The target was a DUF6974 domain-containing protein from a Rhodobacterales bacterium: MDTLLISYTTVDFRTKTEMELALRRWDENKEKWLKKFKDAGMTSNINTQIWNKEGVFRIGRIFMYKDEKAFIACQKIFREFENENSDINRKISSSRGIVLDENILT

The starting binder was a nanobody, numbered sequentially along its chain: QVQLQESGGGLVQPGGSLRLSCAASGSVSSILEVGWYRQPPGKQREWVATITNDGTIDYADSVKGRFAISRDNAKNTVYLQMNDLKPEDTAVYYCNALTLVEDSWGQGTQVTVSS

A model of the two together, with the target as the first chain:
Amino acid sequence: MDTLLISYTTVDFRTKTEMELALRRWDENKEKWLKKFKDAGMTSNINTQIWNKEGVFRIGRIFMYKDEKAFIACQKIFREFENENSDINRKISSSRGIVLDENILT
Amino acid sequence: QVQLQESGGGLVQPGGSLRLSCAASGSVSSILEVGWYRQPPGKQREWVATITNDGTIDYADSVKGRFAISRDNAKNTVYLQMNDLKPEDTAVYYCNALTLVEDSWGQGTQVTVSS
Repeated sequence: MDTLLISYTTVDFRTKTEMELALRRWDENKEKWLKKFKDAGMTSNINTQIWNKEGVFRIGRIFMYKDEKAFIACQKIFREFENENSDINRKISSSRGIVLDENILT
Repeated sequence: QVQLQESGGGLVQPGGSLRLSCAASGSVSSILEVGWYRQPPGKQREWVATITNDGTIDYADSVKGRFAISRDNAKNTVYLQMNDLKPEDTAVYYCNALTLVEDSWGQGTQVTVSS
């Protein structure tokens, strides 16, 4: 029971080229960002490309936080990330869930 | 639920000042932080300033030293004092209230800096 809160984020791009630029830039810079997130108390990040909808250029992101303090601290890091990536046109949508139950089957 | 209403926008000359207000109602005790964001014409929304429930304040580099965020807890209102306004500050300004499970956004207030 190490996760309090999970964030479910989608990022929509207008074009495939914009999505591919965003993916490349993340891959090139992710060590910096993941270190900042880890130091702030994020425990997991999962990134997916969502392609089960035709004509959609979408990335799915999952963020997991140990506690409320970690969640608040990470909001500042997300704002820094958004400012550094403001040149890429995208729409971000997020939902959050407080963990009610966690079952690890391995 | 938290409801937010911005006010205080308008037309101002370069170098001028405006004070924006963000009045919160509803479940205000659940608010973890209030932020100001802006959307310039034809651009994506960008972060401006944040105040947390414990009073920690932070600013985007582009407004630091010119803008000041503050809070009046008796009125459940957060303010953005904008000084030395520049044409690039022209945008719709939104406030945002962050809770553990959801964000709430106001409808926005227009700020236009023009000679």

The site combined a helical face of the target, from E68 to N83, with strand residues including L5, R96 and I98 and a loop at N89 and R90. At the start, the binder's CDR3 ran along the target's R96, using backbone hydrogen bonds and a salt bridge from D103. The binder's L32 and L98 lay against the helix, where its E33 and D58 paired with the target's R79 and K76, respectively.

Every structure and binding outcome here came from computation, and none was measured. Each mutant was built on the parent, the best design so far, and its swaps were kept only if it outranked that parent.

## Mutant 1: T52F and E102D

When we made T52F and E102D, predicted binding went down sharply. In the parent, CDR2's T52 had no lasting contact, while E102 hydrogen-bonded through its backbone to the target's R96. The mutant could not be placed reliably, so contacts could not explain the drop.

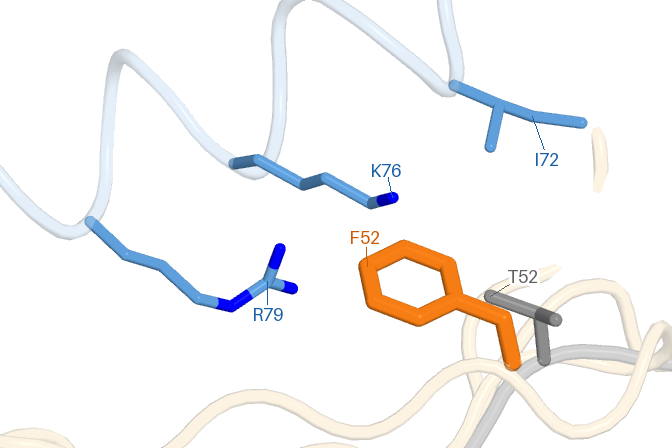
T52F near the target's I72, K76 and R79, with the old side chain gray, the new one orange and target residues blue. Here and below, any dashes link polar atoms that lie close in one sampled model; the text goes by what most predictions agree on, which may be fewer bonds.

## Mutant 2: T52F and D58Q

T52F with D58Q was predicted to be highly favorable, and this mutant became the parent. F52 now lay against the target's Q75 and K76. Q58 gave up the salt bridge to K76, instead bonding to that residue's backbone and resting against K76 and R79. The binder's D54 took over the salt bridge, and its Y37 and W47 gained contacts with the target's R79 and E82, though L32 and V101 each lost some contact. The ring and the amide probably suited the long side chains of this helix, but the credit belonged to the pair.

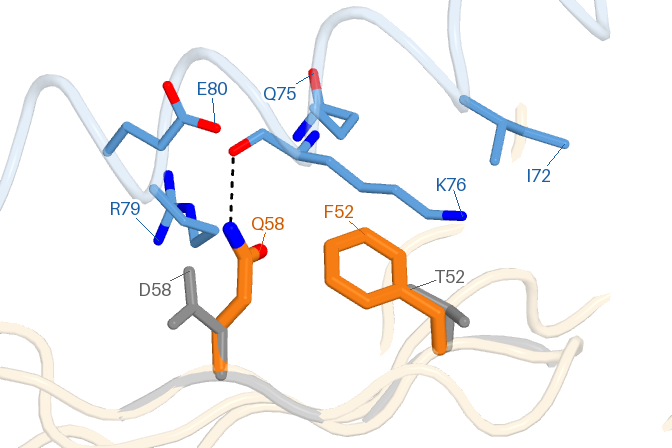
D58Q and T52F beside the target's Q75, K76 and R79, with the earlier binder superposed on the mutant's pose.

## Mutant 3: L100N and V101D

For L100N and V101D, the computed outcome against the parent was a large loss. N100 hydrogen-bonded to the target's E68 but lacked leucine's backbone bond to R96. D101, like the valine, only grazed the strand, and the binder's L32 left the target's F71. Polar side chains may have been a poor match for this partly hydrophobic patch.

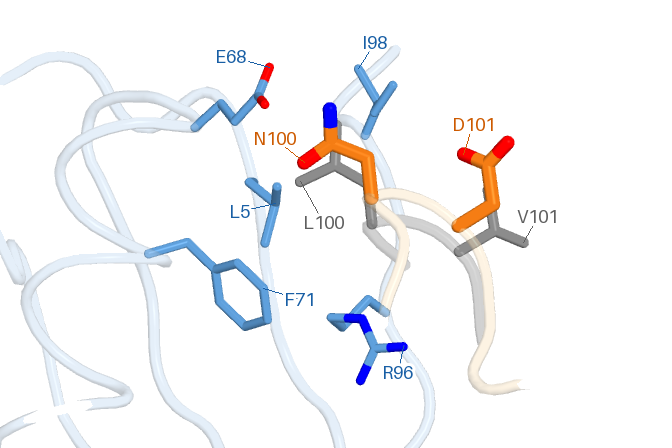
L100N and V101D among the target's L5, E68, F71, R96 and I98.

## Mutant 4: Q58D and L100I

The mutant carrying Q58D and L100I was predicted to bind far less strongly than the parent. It replaced both the glutamine on the target's K76 and R79 and the leucine on E68 and R96. No dependable pose emerged to show which mattered.

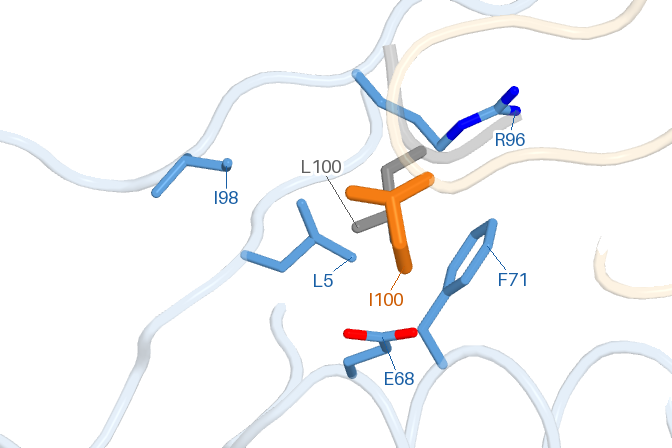
L100I near the target's L5, E68, F71 and R96.

## Mutant 5: E33H and V101Y

When we put in E33H and V101Y, modelled affinity fell steeply. H33 leaned on the target's Q75, which glutamate had only brushed in this parent, and Y101 reached the target's I98. The binder's Y37 lost its hydrogen bond to R79, but the contacts otherwise gave little reason for so large a fall.

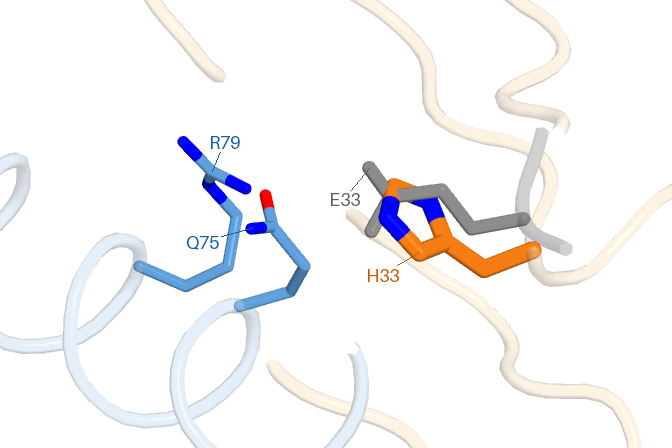
E33H beside the target's Q75 and R79.

## Mutant 6: T50H and Q58D

In the presence of T50H and Q58D, predicted binding appeared greatly diminished. CDR2's T50 had sat at the edge of the target's R79, which Q58 also touched. Histidine might have crowded that spot, but without a trustworthy pose this remained a guess.

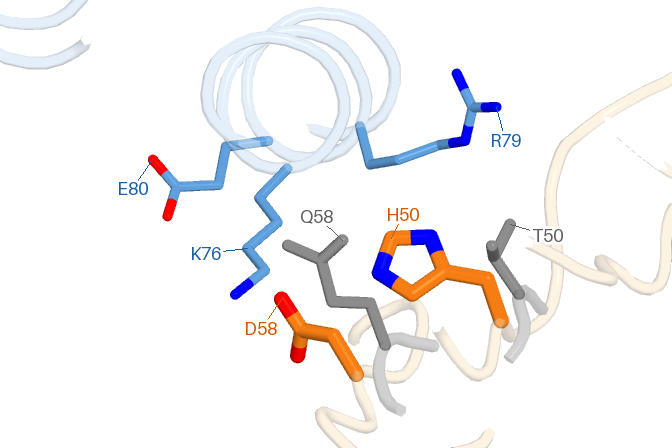
Q58D and T50H near the target's K76, R79 and E80.

## Mutant 7: F52G and L100F

With F52G and L100F, computed binding went down. Glycine left nothing to cover the target's Q75 and K76. F100 spread across the target's L4, L5, E68 and I98 but lost the backbone bond to R96, and the framework's Q44 came off N89. The added hydrophobic contact apparently did not repay those losses.

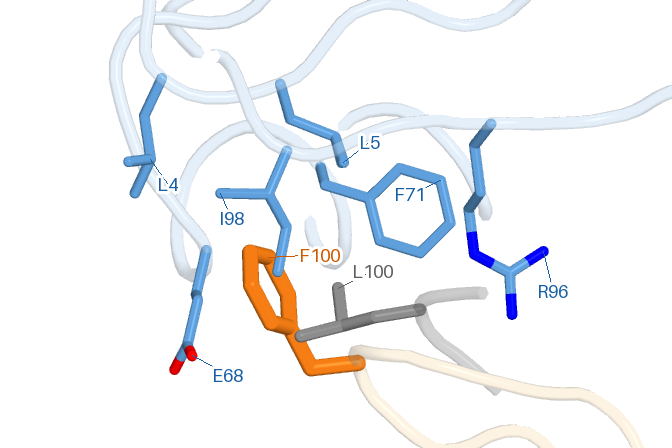
L100F among the target's L4, L5, E68, R96 and I98.

## Mutant 8: L98I and V101L

L98I with V101L was favorable in the prediction, and both swaps entered the parent. The binder's new I98 kept the target's F71 but released Q75, which the binder's E33 now hydrogen-bonded and rested against. L101 reached the target's G97 and I98, whereas valine had merely skimmed R96, and the binder's L32 regained E68. Leucine's extra length plausibly helped, although it was not tested alone.

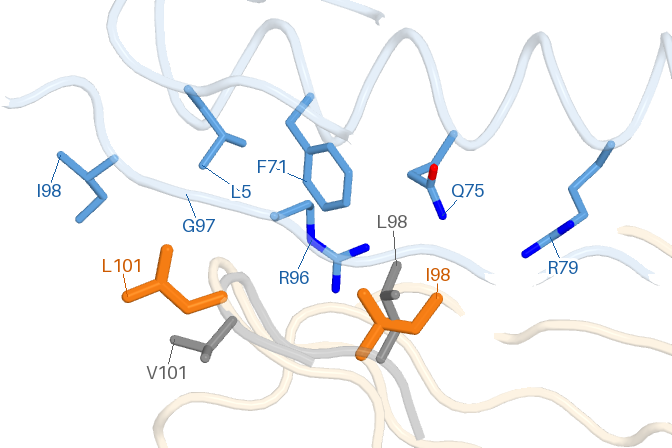
L98I and V101L with the target's F71, Q75, G97 and I98.

## Mutant 9: Q58E and D103Q

The predicted outcome for Q58E and D103Q was a heavy loss against the parent. Glutamate lacked the amide hydrogens with which Q58 could bond to the backbone of the target's K76, and glutamine lacked the charge that D103 paired with R96. Either could have mattered, since the mutant's placement was too uncertain to read.

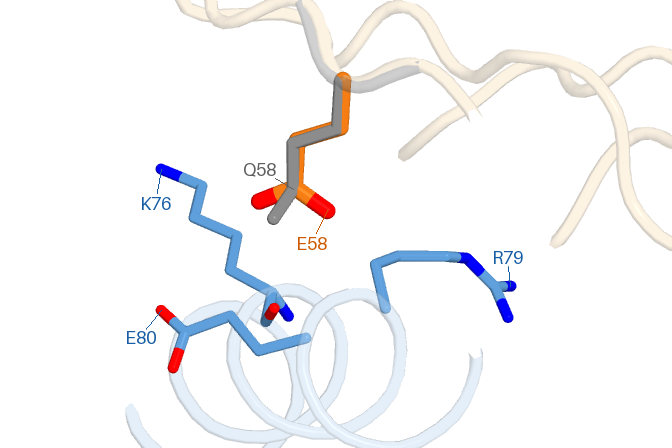
Q58E near the target's K76, R79 and E80, with the mutant superposed on the parent's pose.

## Mutant 10: E33M and Q58D

The E33M and Q58D mutant was expected to bind less strongly than the parent. M33 still touched the target's Q75, but without glutamate's hydrogen bond there or its salt bridge to R79. D58 kept R79 and lost K76, while the binder's Y37 also lost its bond to R79. The helix was thus left with fewer polar partners.

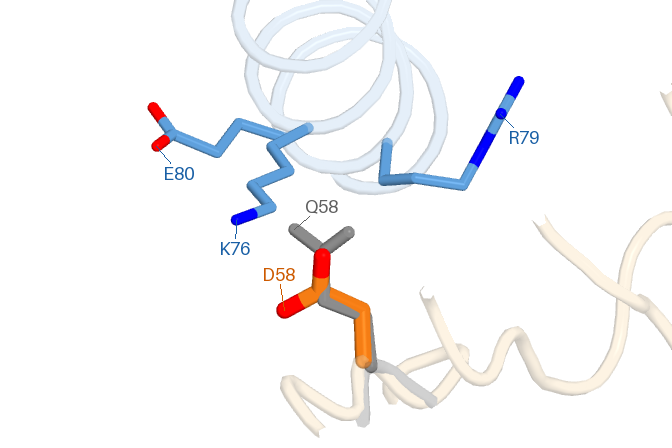
Q58D beside the target's K76, R79 and E80.

## Mutant 11: T56L and L101F

When T56L and L101F went in, predicted affinity fell. L56 stayed against the target's K76 but had no hydroxyl to keep threonine's hydrogen bond. F101 held the target's I98 and lost G97, and the binder's L32 slipped off E68. Both larger side chains seemed to fit less closely.

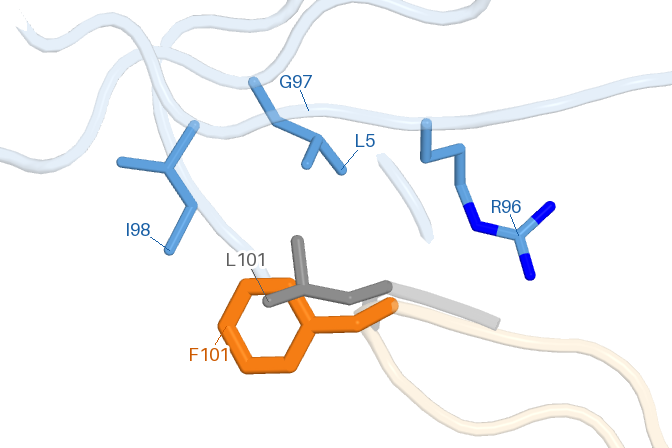
L101F near the target's R96, G97 and I98.

## Mutant 12: T50L and T56W

With T50L and T56W present, modelled binding appeared much weaker. The parent's T50 and T56 had hydrogen-bonded to the target's R79 and K76, respectively. Replacing small hydroxyl-bearing residues with bulky ones may have cost both bonds, though no reliable structure was available to confirm it.

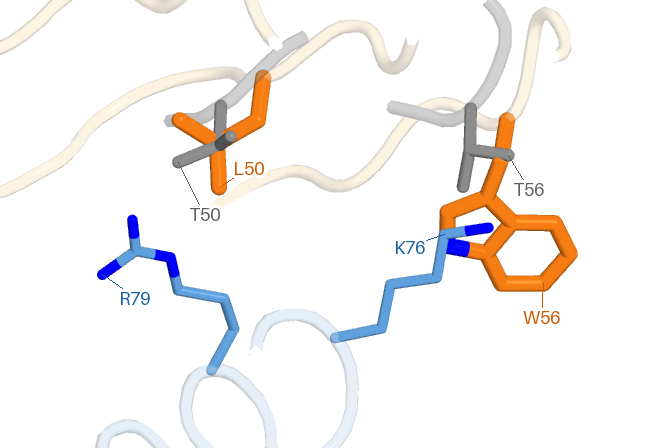
T56W and T50L beside the target's K76 and R79.

## Mutant 13: E33L and V34M

When we made E33L and V34M in CDR1, predicted binding went up, and this mutant became the parent. L33 lay against the target's Q75, giving up glutamate's hydrogen bond there and its salt bridge to R79. Neither valine nor methionine at 34 made a lasting target contact. The contacts did not explain the gain, but they suggested that this salt bridge was dispensable.

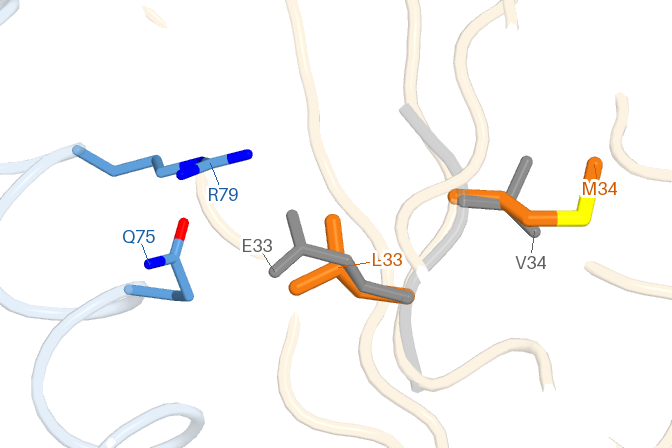
E33L and V34M with the target's Q75 and R79.

## Mutant 14: L100F and L101A

L100F with L101A was computed to be strongly unfavorable. In this parent, L100 sat among the target's L5, E68, F71 and I98. Phenylalanine kept most of that, and the backbone bond to R96, but lost F71. A101 no longer reached the target's G97 or I98, probably leaving the strand poorly covered. The binder's L32 and Y59 also lost the target's E68 and N83, respectively.

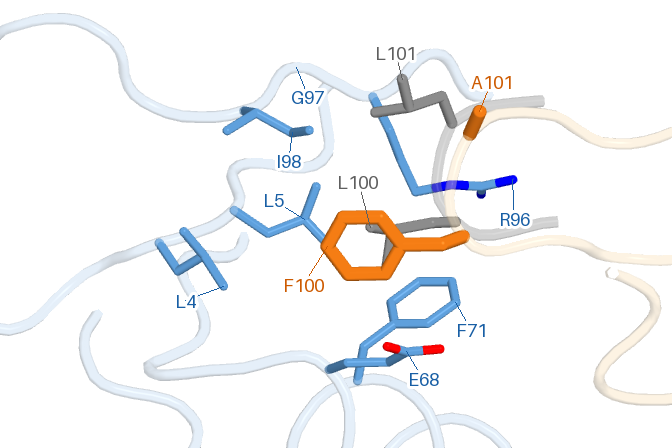
L100F and L101A among the target's L5, F71, R96, G97 and I98.

## Mutant 15: Q58D and L100I

Against the current parent, the predicted outcome for Q58D and L100I was a large loss. This time the pair gave a readable structure, in which D58 only brushed the target's K76 and R79, and I100 no longer reached the target's I98. The binder's L32, D61 and L101 also shed contacts, although Q44 gained the target's R14. Shorter reach at both swapped positions may have loosened the fit.

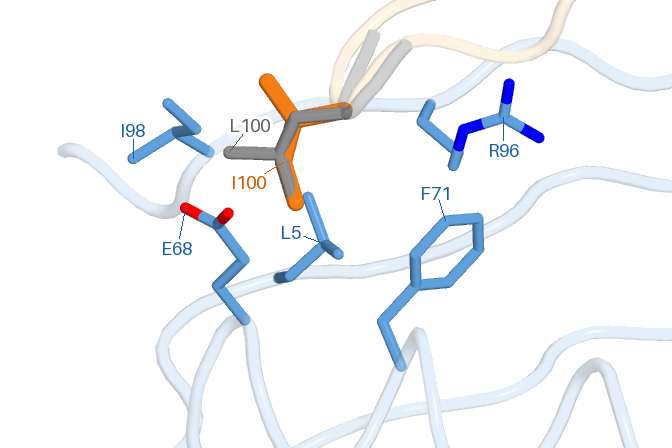
L100I among the target's L5, E68, F71 and I98.

## Mutant 16: L100R and L101A

The mutant with L100R and L101A was predicted to bind less strongly than the parent. R100 formed a salt bridge with the target's E68 but abandoned L5, F71, I98 and the backbone bond to R96. A101 made its own backbone bond to R96 while losing leucine's side-chain contacts. The new polar links apparently could not replace the hydrophobic ones.

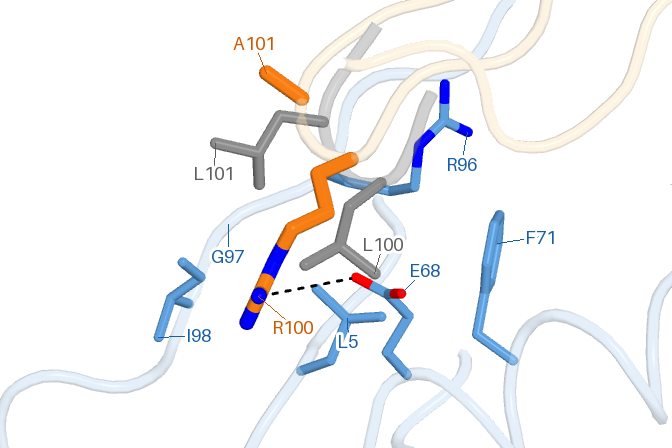
L100R and L101A near the target's E68, F71, R96 and I98.

## Mutant 17: F52T and Q58D

When we put in F52T and Q58D, computed affinity dropped sharply. These swaps restored the starting residues. T52 hardly reached the target's I72, whereas phenylalanine had covered I72, Q75 and K76. D58 regained its salt bridge to K76 at the expense of glutamine's backbone bond and close fit. The framework's G42 and Q44 also lost contacts with the target's loops, so the salt bridge seemed a poor trade.

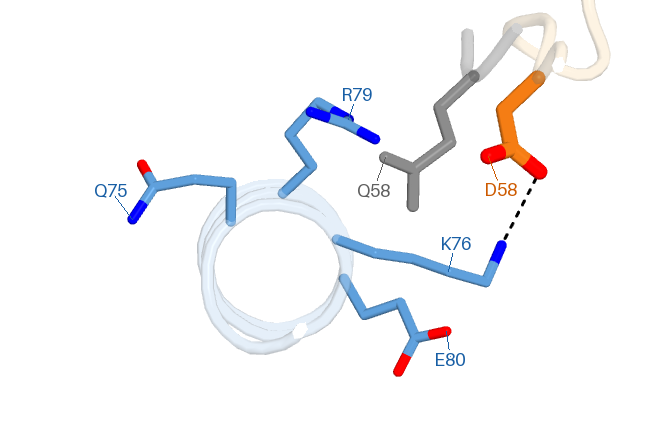
Q58D beside the target's K76, R79 and E80.

## Mutant 18: T56G and I98F

In the presence of T56G and I98F, predicted binding appeared diminished. G56 lost threonine's hydrogen bond and contact with the target's K76. F98 added the target's Q75 to F71, and the binder's T50 settled against R79, but G42 lost its bond to R14. The extra contact apparently fell short of offsetting the missing bonds.

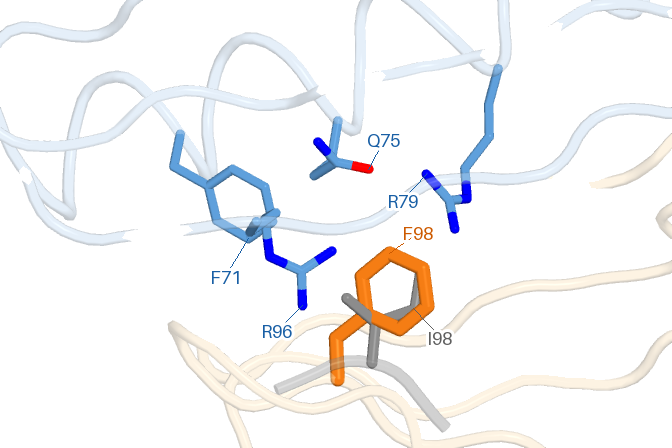
I98F beside the target's F71, Q75 and R79.

## Mutant 19: Y59Q and L101E

With Y59Q and L101E, modelled binding went down. Q59 lost the backbone hydrogen bond that tyrosine had made to the target's N83. E101 formed no salt bridge with the nearby R96 and left G97 and I98 uncovered, suggesting that a charge was of little use there. The binder's L32, Q44 and T56 each lost a contact too.

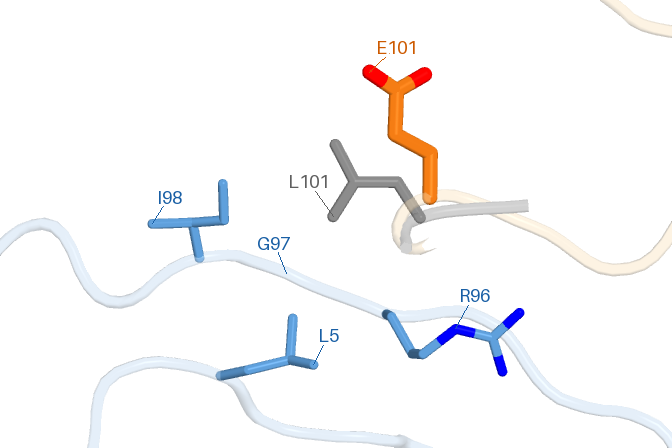
L101E near the target's R96, G97 and I98.

## What the target favored

The best design was mutant 13, which carried E33L, V34M, T52F, D58Q, L98I and V101L: QVQLQESGGGLVQPGGSLRLSCAASGSVSSILLMGWYRQPPGKQREWVATIFNDGTIQYADSVKGRFAISRDNAKNTVYLQMNDLKPEDTAVYYCNAITLLEDSWGQGTQVTVSS

Its interface was modelled with confidence, and its predicted binding was far better than that of the starting nanobody.

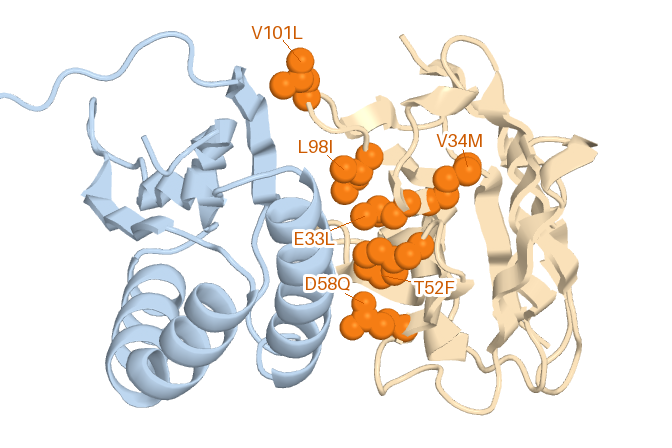
The final complex, with the target pale blue, the binder pale orange and side chains that differ from the start as orange spheres.

Because the swaps always came in pairs, the preferences at single positions were inferences. On the target's helix, the predictions favored an aromatic ring at binder position 52 over I72, Q75 and K76, and a neutral glutamine at 58 against K76 and R79. Small hydrogen-bonding threonines suited 50 and 56, with D54 supplying the charge for K76. Aliphatic side chains at binder positions 32, 33 and 98 covered the region around the target's F71 and Q75.

Along the strand, the predictions favored leucines at binder positions 100 and 101, the first among the target's L5, E68, F71 and I98 and the second over R96 to I98. They went with keeping CDR3's backbone bonds and D103's salt bridge to R96, as well as the framework contacts from G42, Q44, W47 and D61.

The predictions went against mutants that introduced an acid at 58, bulk at 50 or 56, glycine at 52 or 56, or polar, tiny or aromatic residues at 100 and 101. Overall, they favored close-fitting side chains and preserved backbone hydrogen bonds over added charge or size.